Substitutions in a minibinder against an HTH hxlR-type domain-containing protein

The target is an HTH hxlR-type domain-containing protein: MVRKACSAAPNVLSPQCPTRMVLDLIADKWTTLVIYLLSQGTRRYGELQREVGGISQKMLTQTLRKLEHDGLVKRVVYPEVPPRTEYSLTELGTTLREPLGALCKWAVEHLPDVEKARKAGARQRARASEALSA

Starting binder: PSPAERREMARLLTFNLLLVLESEGDPEDDEAFLRVLARFARRAGSRRVERLVRRVAAFKRSR

In silico complex, binder last:
């Protein structure tokens, strides 16, 4: 067999492309915080909600369900009274720590440059709007 | 939390500020998210990141 498909570049135009799936995940605001907290250890739902205190129950549940569906988080229900639900990163989910860390390092280095560029763009848009009004 | 963990949190918070700067979503959700980032910055002891969160919040309100 001469198949090299497993080593071929991902097709980023496909919705099933693994690289595109990962990029979509980390572009979601609440997802990165939840992944970070779970990288520190198993959490109960109430612990997560208190630590990300400002997130609605609906949004936290949706975030956790998405992560579970994507295989990054596992949920375990212990049949206690009352039942205890715990969340943790899967083995796959733990592999995200390194690439997320690299992105965070980039952000620390370049946020001032991004802010500068955005301020320059806002001034240019304001001048253009002013000219149109004149 | 260790000094390394505090630095890691500060980096994560800075990355999330970039996400908010690029956000075209719901302003109320952005405001809630920024409040959470500010609380995380206080817990990590990072006054610099707290000030940065405030500046981003002011920028988002001015749009």
């Amino acid at each position: 067999m001469v198949r090299k498909a497993c080593s071929a570049a991902p097709n980023v135009l496909s919705p099933q492309c693994p690289t595109r799936m990962v990029l979509d995940l980390i572009a979601d605001k609440w997802t990165t915080l939840v992944i970070y907290l779970l990288s520190q250890g198993t959490r109960r739902y109430g612990e997560l909600q208190r630590e990300v205190g400002g997130i609605s129950q609906k949004m936290l549940t949706q975030t956790l369900r998405k992560l579970e569906h994507d295989g990054l988080v596992k949920r375990v229900v212990y049949p206690e009274v009352p039942p205890r639900t715990e969340y943790s990163l899967t083995e796959l989910g733990t592999t995200l720590r390194e690439p997320l860390g690299a992105l965070c390092k980039w952000a620390v280095e370049h946020l001032p440059d991004v802010e500068k560029a955005r301020k320059a763009g806002a001034r240019q848009r304001a001048r253009a709007s002013e000219a149109l009004s004149a | 939390p260790s000094p390394a963990e505090r630095r890691e949190m500060a980096r994560l918070l800075t990355f999330n500020l970039l996400l908010v700067l690029e956000s075209e979503g719901d302003p109320e959700d952005d405001e809630a998210f920024l409040r959470v980032l500010a609380r995380f910055a206080r817990r990590a002891g990072s006054r610099r990141v707290e000030r940065l969160v405030r500046r981003v919040a002011a920028f988002k309100r001015s749009r």

Every structure here is computed, and every statement about binding is a prediction drawn from those structures, not a measurement.

The first design changes Arg11 to Asp and Leu18 to Tyr in binder helix 1, and is predicted to bind about as well as the start. Arg11 lies against target Cys104, Lys105 and Val108, which the shorter Asp hardly reaches. Leu18 sits among target Trp106, Ala107, Leu111 and Val114, and Tyr keeps only Leu111. These losses do not explain the level outcome, though binder Phe40 gains target Leu33. The start remains the incumbent.

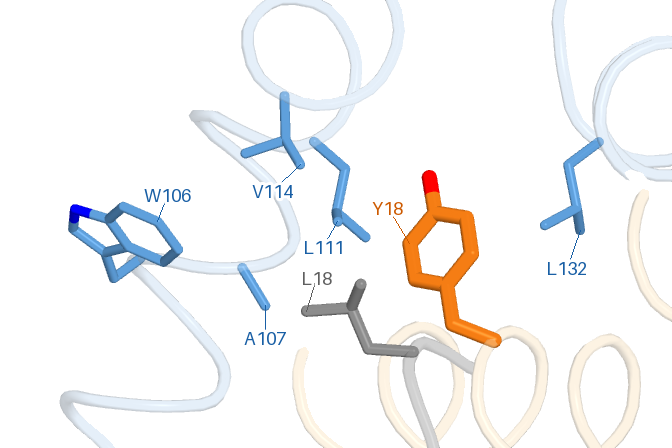
Binder Leu18 to Tyr near target Trp106, Ala107, Leu111 and Val114, with the old side chain gray, the new one orange and target residues blue. Only one of the repeated predictions is pictured each time, with dashes for its possible hydrogen bonds; the text counts only contacts that most of the models share.

With Met9 to Gly in helix 1 and Asp30 to Asn in helix 2, the binder is predicted to bind worse. In the incumbent, Met9 rests on target Tyr36 and Asp30 forms a salt bridge with target Lys29. The variant cannot be placed reliably, so its contacts are unknown. Glycine may loosen the helix and Asn lacks the charge for the bridge, so either could be responsible.

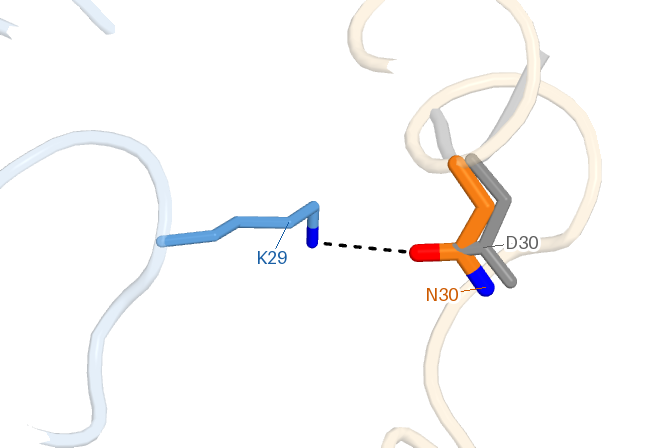
Binder Asp30 to Asn beside target Lys29.

Changing binder Glu22 to Leu, at the end of helix 1, gives a design predicted to bind much more tightly. Glu22 forms a salt bridge with target Arg118, whereas Leu only grazes target Val114 and Arg118. Binder Leu21 gains target Glu115, and some contacts elsewhere drop away. The contacts do not account for so large a gain. An exposed salt bridge may be worth little here, and leucine may steady the helix end. This design becomes the incumbent.

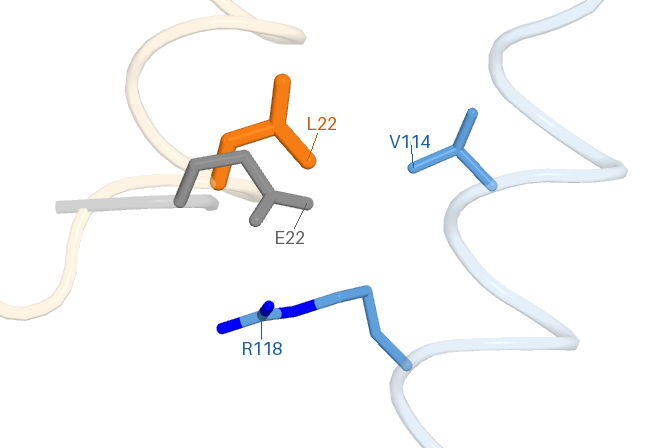
Binder Glu22 to Leu with target Val114 and Arg118.

Thr14 to Ser and Leu17 to Ala, both in binder helix 1, are together predicted to weaken binding. Thr14 touches target Ala107, Val108 and Leu111, while Ser, a methyl group smaller, retains just Val108. Position 17 only skims target Leu111 as either Leu or Ala. Lost packing at 14 seems the likelier cause, though the pair does not isolate it.

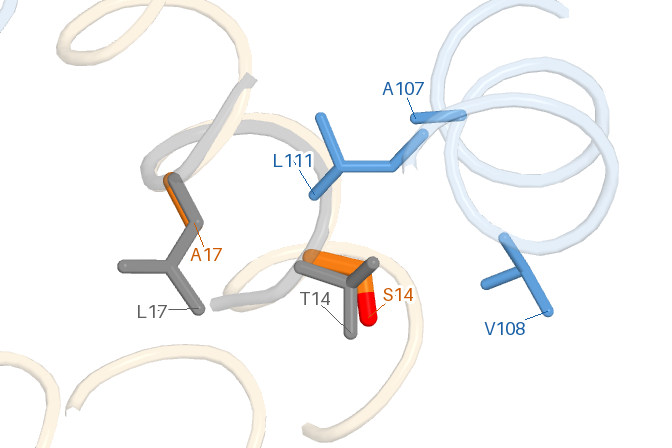
Binder Thr14 to Ser and Leu17 to Ala opposite target Ala107, Val108 and Leu111.

The next design takes binder Asn16 to Gln and Leu22 to Trp in helix 1, and is predicted to bind more weakly. Gln keeps the hydrogen bond from Asn to target Thr32 and adds target Leu33. Trp settles against target Trp106 and Val114, where Leu makes little contact. The added contacts leave the decline unexplained, and show that a larger interface need not be favored.

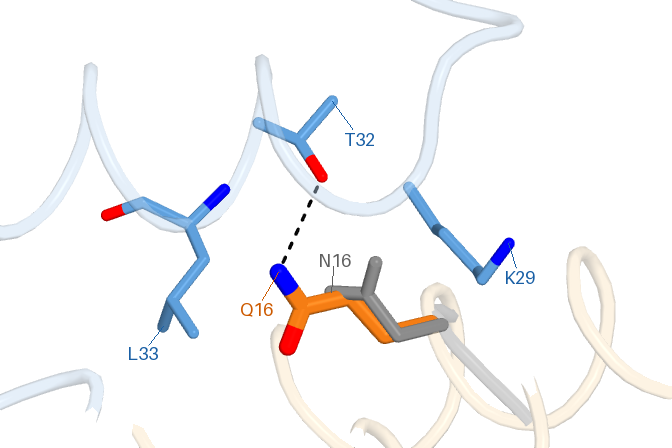
Binder Asn16 to Gln among target Lys29, Thr32 and Leu33.

A binder with Leu12 to Gln in helix 1 is predicted to bind better. Leu12 meets target Tyr36, Leu100 and Cys104, and Gln keeps only Tyr36. Elsewhere, binder Leu19 gains target Lys29, and binder Asp29 now hydrogen bonds to and leans on target Trp30. Giving up hydrophobic contact usually costs something, so the benefit may come from a small resettling toward Lys29 and Trp30. Gln12 joins Leu22 in the incumbent.

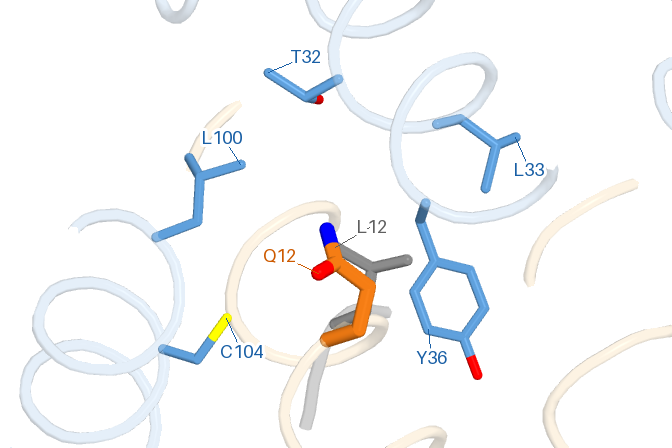
Binder Leu12 to Gln near target Tyr36, Leu100 and Cys104.

Replacing binder Thr14 with Ala in helix 1 and Phe59 with Tyr in helix 3 makes predicted binding worse. Ala still reaches target Ala107 and Val108 but loses Leu111. Tyr lies along target Arg118 and Lys119, as Phe does. As with Ser, a smaller residue at 14 gives up Leu111 in a weaker design, which suggests that the branched threonine fits this patch, although a second substitution is again present.

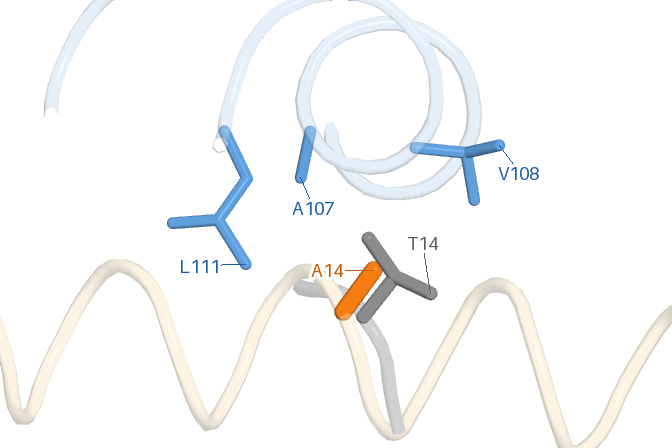
Binder Thr14 to Ala with target Ala107, Val108 and Leu111.

Phe40 to Arg, alone in binder helix 2, yields a design predicted to bind more weakly. The Phe ring covers target Leu33, Leu37 and Glu51. Arg trades that packing for a salt bridge to Glu51, and binder Met9 comes off target Tyr36. The charge pair apparently cannot repay the uncovering of the target's leucines, so Phe40 stays.

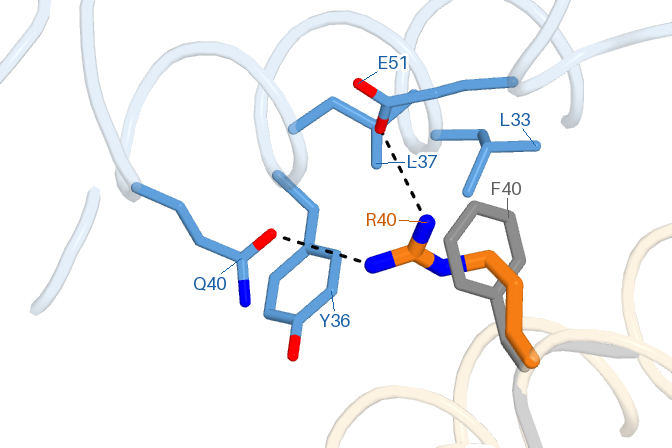
Binder Phe40 to Arg beside target Leu33, Leu37 and Glu51.

When Arg39 to Glu in helix 2 is paired with Arg55 to Ser in helix 3, the binder is predicted to bind worse. Arg39 hydrogen bonds to the backbone of target Arg50 and Glu51, while Glu, unable to donate to a carbonyl, finds no lasting partner. Arg55 forms a salt bridge with target Glu115 but also lies near the positive target Lys119. Ser removes that likely repulsion and leaves only a hydrogen bond to Glu115. Losing either arginine could explain the result.

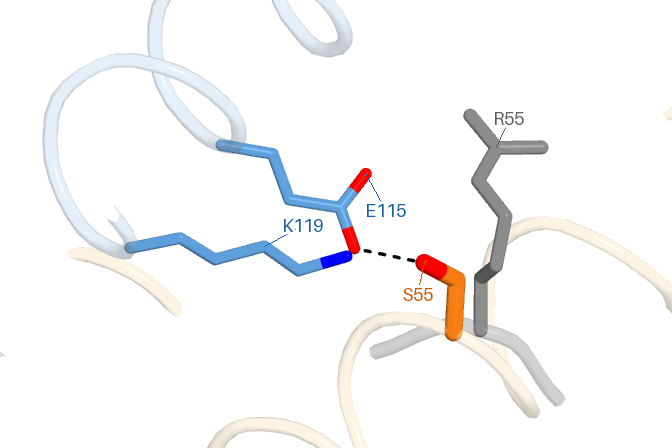
Binder Arg55 to Ser near target Glu115 and Lys119.

The design carrying Leu17 to Lys and Val20 to Gly in binder helix 1 is predicted to bind far more weakly. In the incumbent, Leu17 only brushes target Leu111, and Val20 does the same with target Lys29. No dependable placement emerges for the variant. Such light contacts cannot explain so large a fall, and the damage may instead be to the binder's fold, since glycine destabilizes helices and lysine is costly to bury.

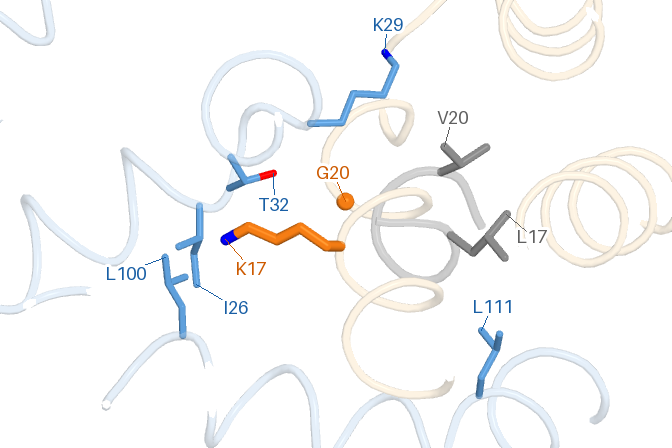
Binder Leu17 to Lys and Val20 to Gly, laid onto the incumbent's pose, near target Lys29 and Leu111.

Binder Asn16 to Tyr in helix 1 comes with Phe59 to Leu in helix 3, and the design is predicted to bind much worse. Where Asn hydrogen bonds to target Thr32, Tyr extends to the backbone of target Ile26 and lodges among Thr32, Leu100, Leu103, Cys104 and Ala107. Leu59 loses the hold that Phe has on target Arg118 and Lys119, and the whole binder shifts. Tyr16 enters much the same pocket that binder Phe15 fills in the incumbent, so it may pull helix 1 out of register.

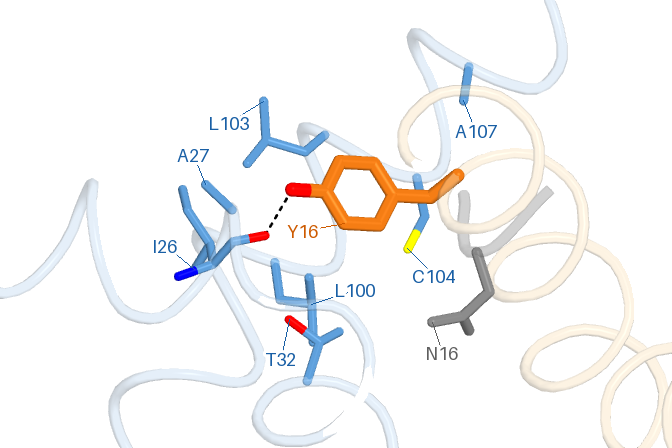
Binder Asn16 to Tyr among target Ile26, Thr32, Leu100, Leu103, Cys104 and Ala107.

With Phe15 to Tyr in helix 1 and Ala32 to Arg in helix 2, the binder is predicted to bind more tightly. Tyr keeps the ring's contacts with target Leu103, Cys104 and Ala107, gives up Thr32, and hydrogen bonds to the backbone of target Ile26. Arg32 stays against target Gly54, as Ala does, and adds a hydrogen bond to its backbone. Either new bond could help, plausibly by satisfying the target's main chain from the existing pose. Both substitutions pass into the incumbent.

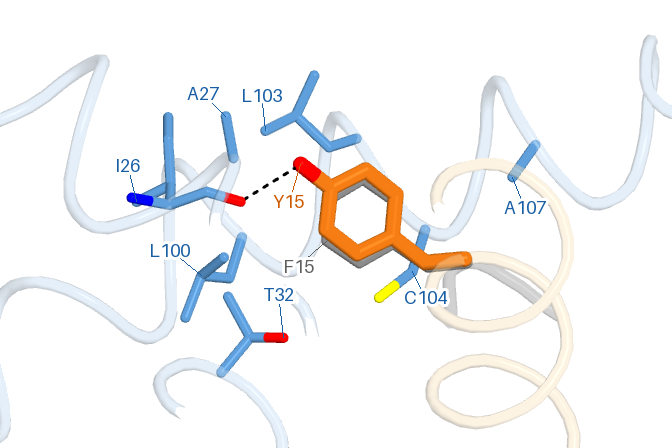
Binder Phe15 to Tyr with target Ile26, Leu103, Cys104 and Ala107.

Combining binder Asn16 to Leu in helix 1 with Leu52 to Ala in helix 3 gives a design predicted to bind better. Asn hydrogen bonds to target Thr32 and the backbone of target Lys29. Leu exchanges those bonds for packing across target Lys29, Thr32, Leu33 and Tyr36. Ala52 largely withdraws from target Leu111, while binder Leu17 closes onto it. A nonpolar side chain probably suits the carbon-rich surface facing position 16, although Ala52 may contribute too. The pair is carried forward.

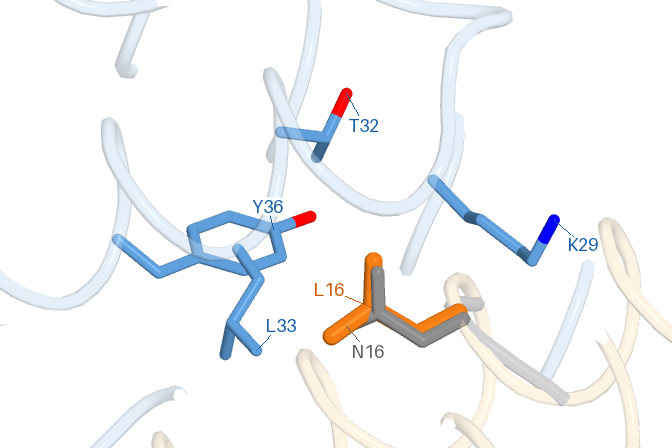
Binder Asn16 to Leu against target Lys29, Thr32, Leu33 and Tyr36.

The single substitution Val20 to Phe in binder helix 1 is predicted to weaken binding. Val scarcely reaches target Lys29, and Phe presses against it. However, binder Asp30 loses its salt bridge to that lysine, and binder Phe33 loses target Leu33. The ring may crowd Lys29 away from its partner, at a cost that contacts gained elsewhere do not cover.

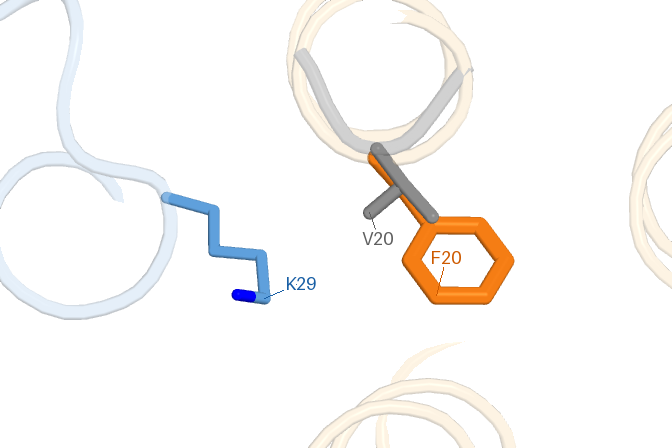
Binder Val20 to Phe next to target Lys29.

Taking binder Leu22 to Arg at the end of helix 1 produces a design predicted to bind worse. Leu lightly touches target Val114 and Arg118, and Arg keeps only a glancing contact with Arg118. Binder Leu18 also loses target Ala107. Repulsion between the arginines is plausible, but Glu also fares worse than Leu here, so the position may disfavor charge of either sign.

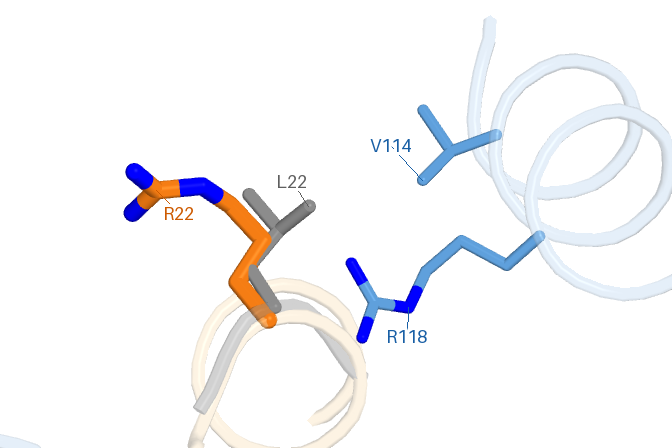
Binder Leu22 to Arg with target Val114 and Arg118.

A design with Ser23 to Glu, in the binder loop after helix 1, is predicted to bind far more weakly. Ser hardly meets target Arg118, whereas Glu forms a salt bridge with it. The binder shifts, separating its Arg11 from target Val108 and its Thr14 from target Ala107, while its Gln12 swings from target Tyr36 to Val108. The new bridge may come at the price of the register of helix 1, and the incumbent stands.

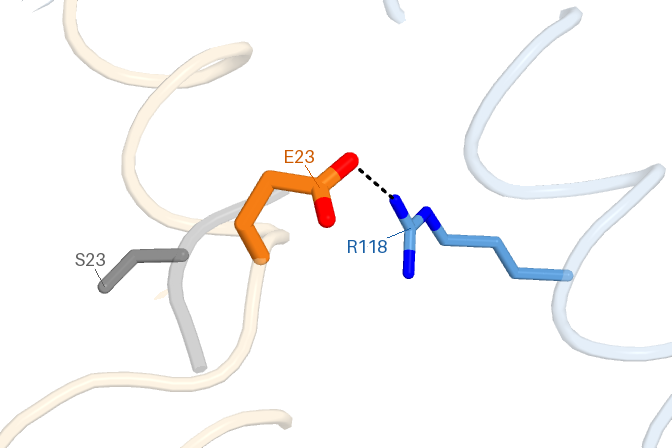
Binder Ser23 to Glu beside target Arg118.

The best design overall carries Leu12 to Gln, Phe15 to Tyr, Asn16 to Leu, Glu22 to Leu, Ala32 to Arg and Leu52 to Ala. It is predicted to bind much more tightly than the start, and its interface is modelled with confidence.

Final binder: PSPAERREMARQLTYLLLLVLLSEGDPEDDERFLRVLARFARRAGSRRVERAVRRVAAFKRSR

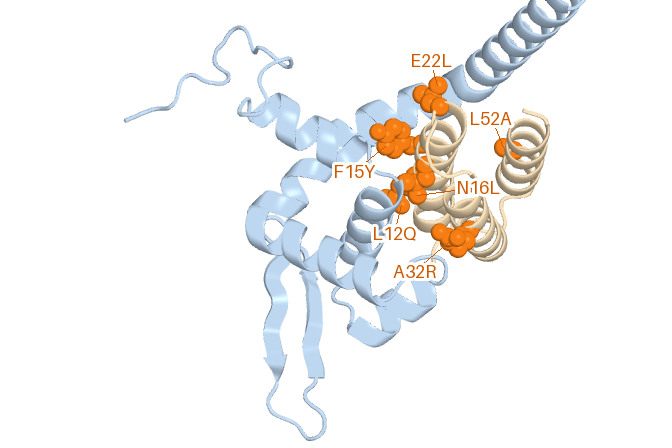
The final complex, with the target pale blue, the binder pale orange and the side chains that differ from the start as orange spheres.

Against this target, the predictions favor a mostly nonpolar face on binder helix 1. Binder Thr14 and Leu18 cover the target patch around Ala107 and Leu111, though position 18 accepts Tyr in one paired design. At 15 they favor an aromatic ring in the pocket of target Leu103, Cys104 and Ala107, with a hydroxyl reaching the Ile26 backbone, and at 16 a medium aliphatic side chain. Both preferences rest on paired substitutions. The gains traced to single substitutions are Gln at 12 and, above all, Leu at 22.

On helices 2 and 3, the favored design sets acidic Asp29 and Asp30 beside target Lys29, and aromatic Phe33 and Phe40 over target Trp30, Leu33 and Leu37. Binder Arg32 and Arg39 donate hydrogen bonds to the target backbone, binder Arg55 pairs with target Glu115, and binder Phe59 lies along target Arg118 and Lys119.

The predictions argue against charge at binder positions 22 and 40, Glu at 23 and a bulky ring at 20. Less directly, they also count against glycine in helix 1, a smaller residue at 14 and Tyr at 16. A new salt bridge or extra contact is no assurance of better predicted binding, least of all when it displaces hydrophobic packing or moves helix 1.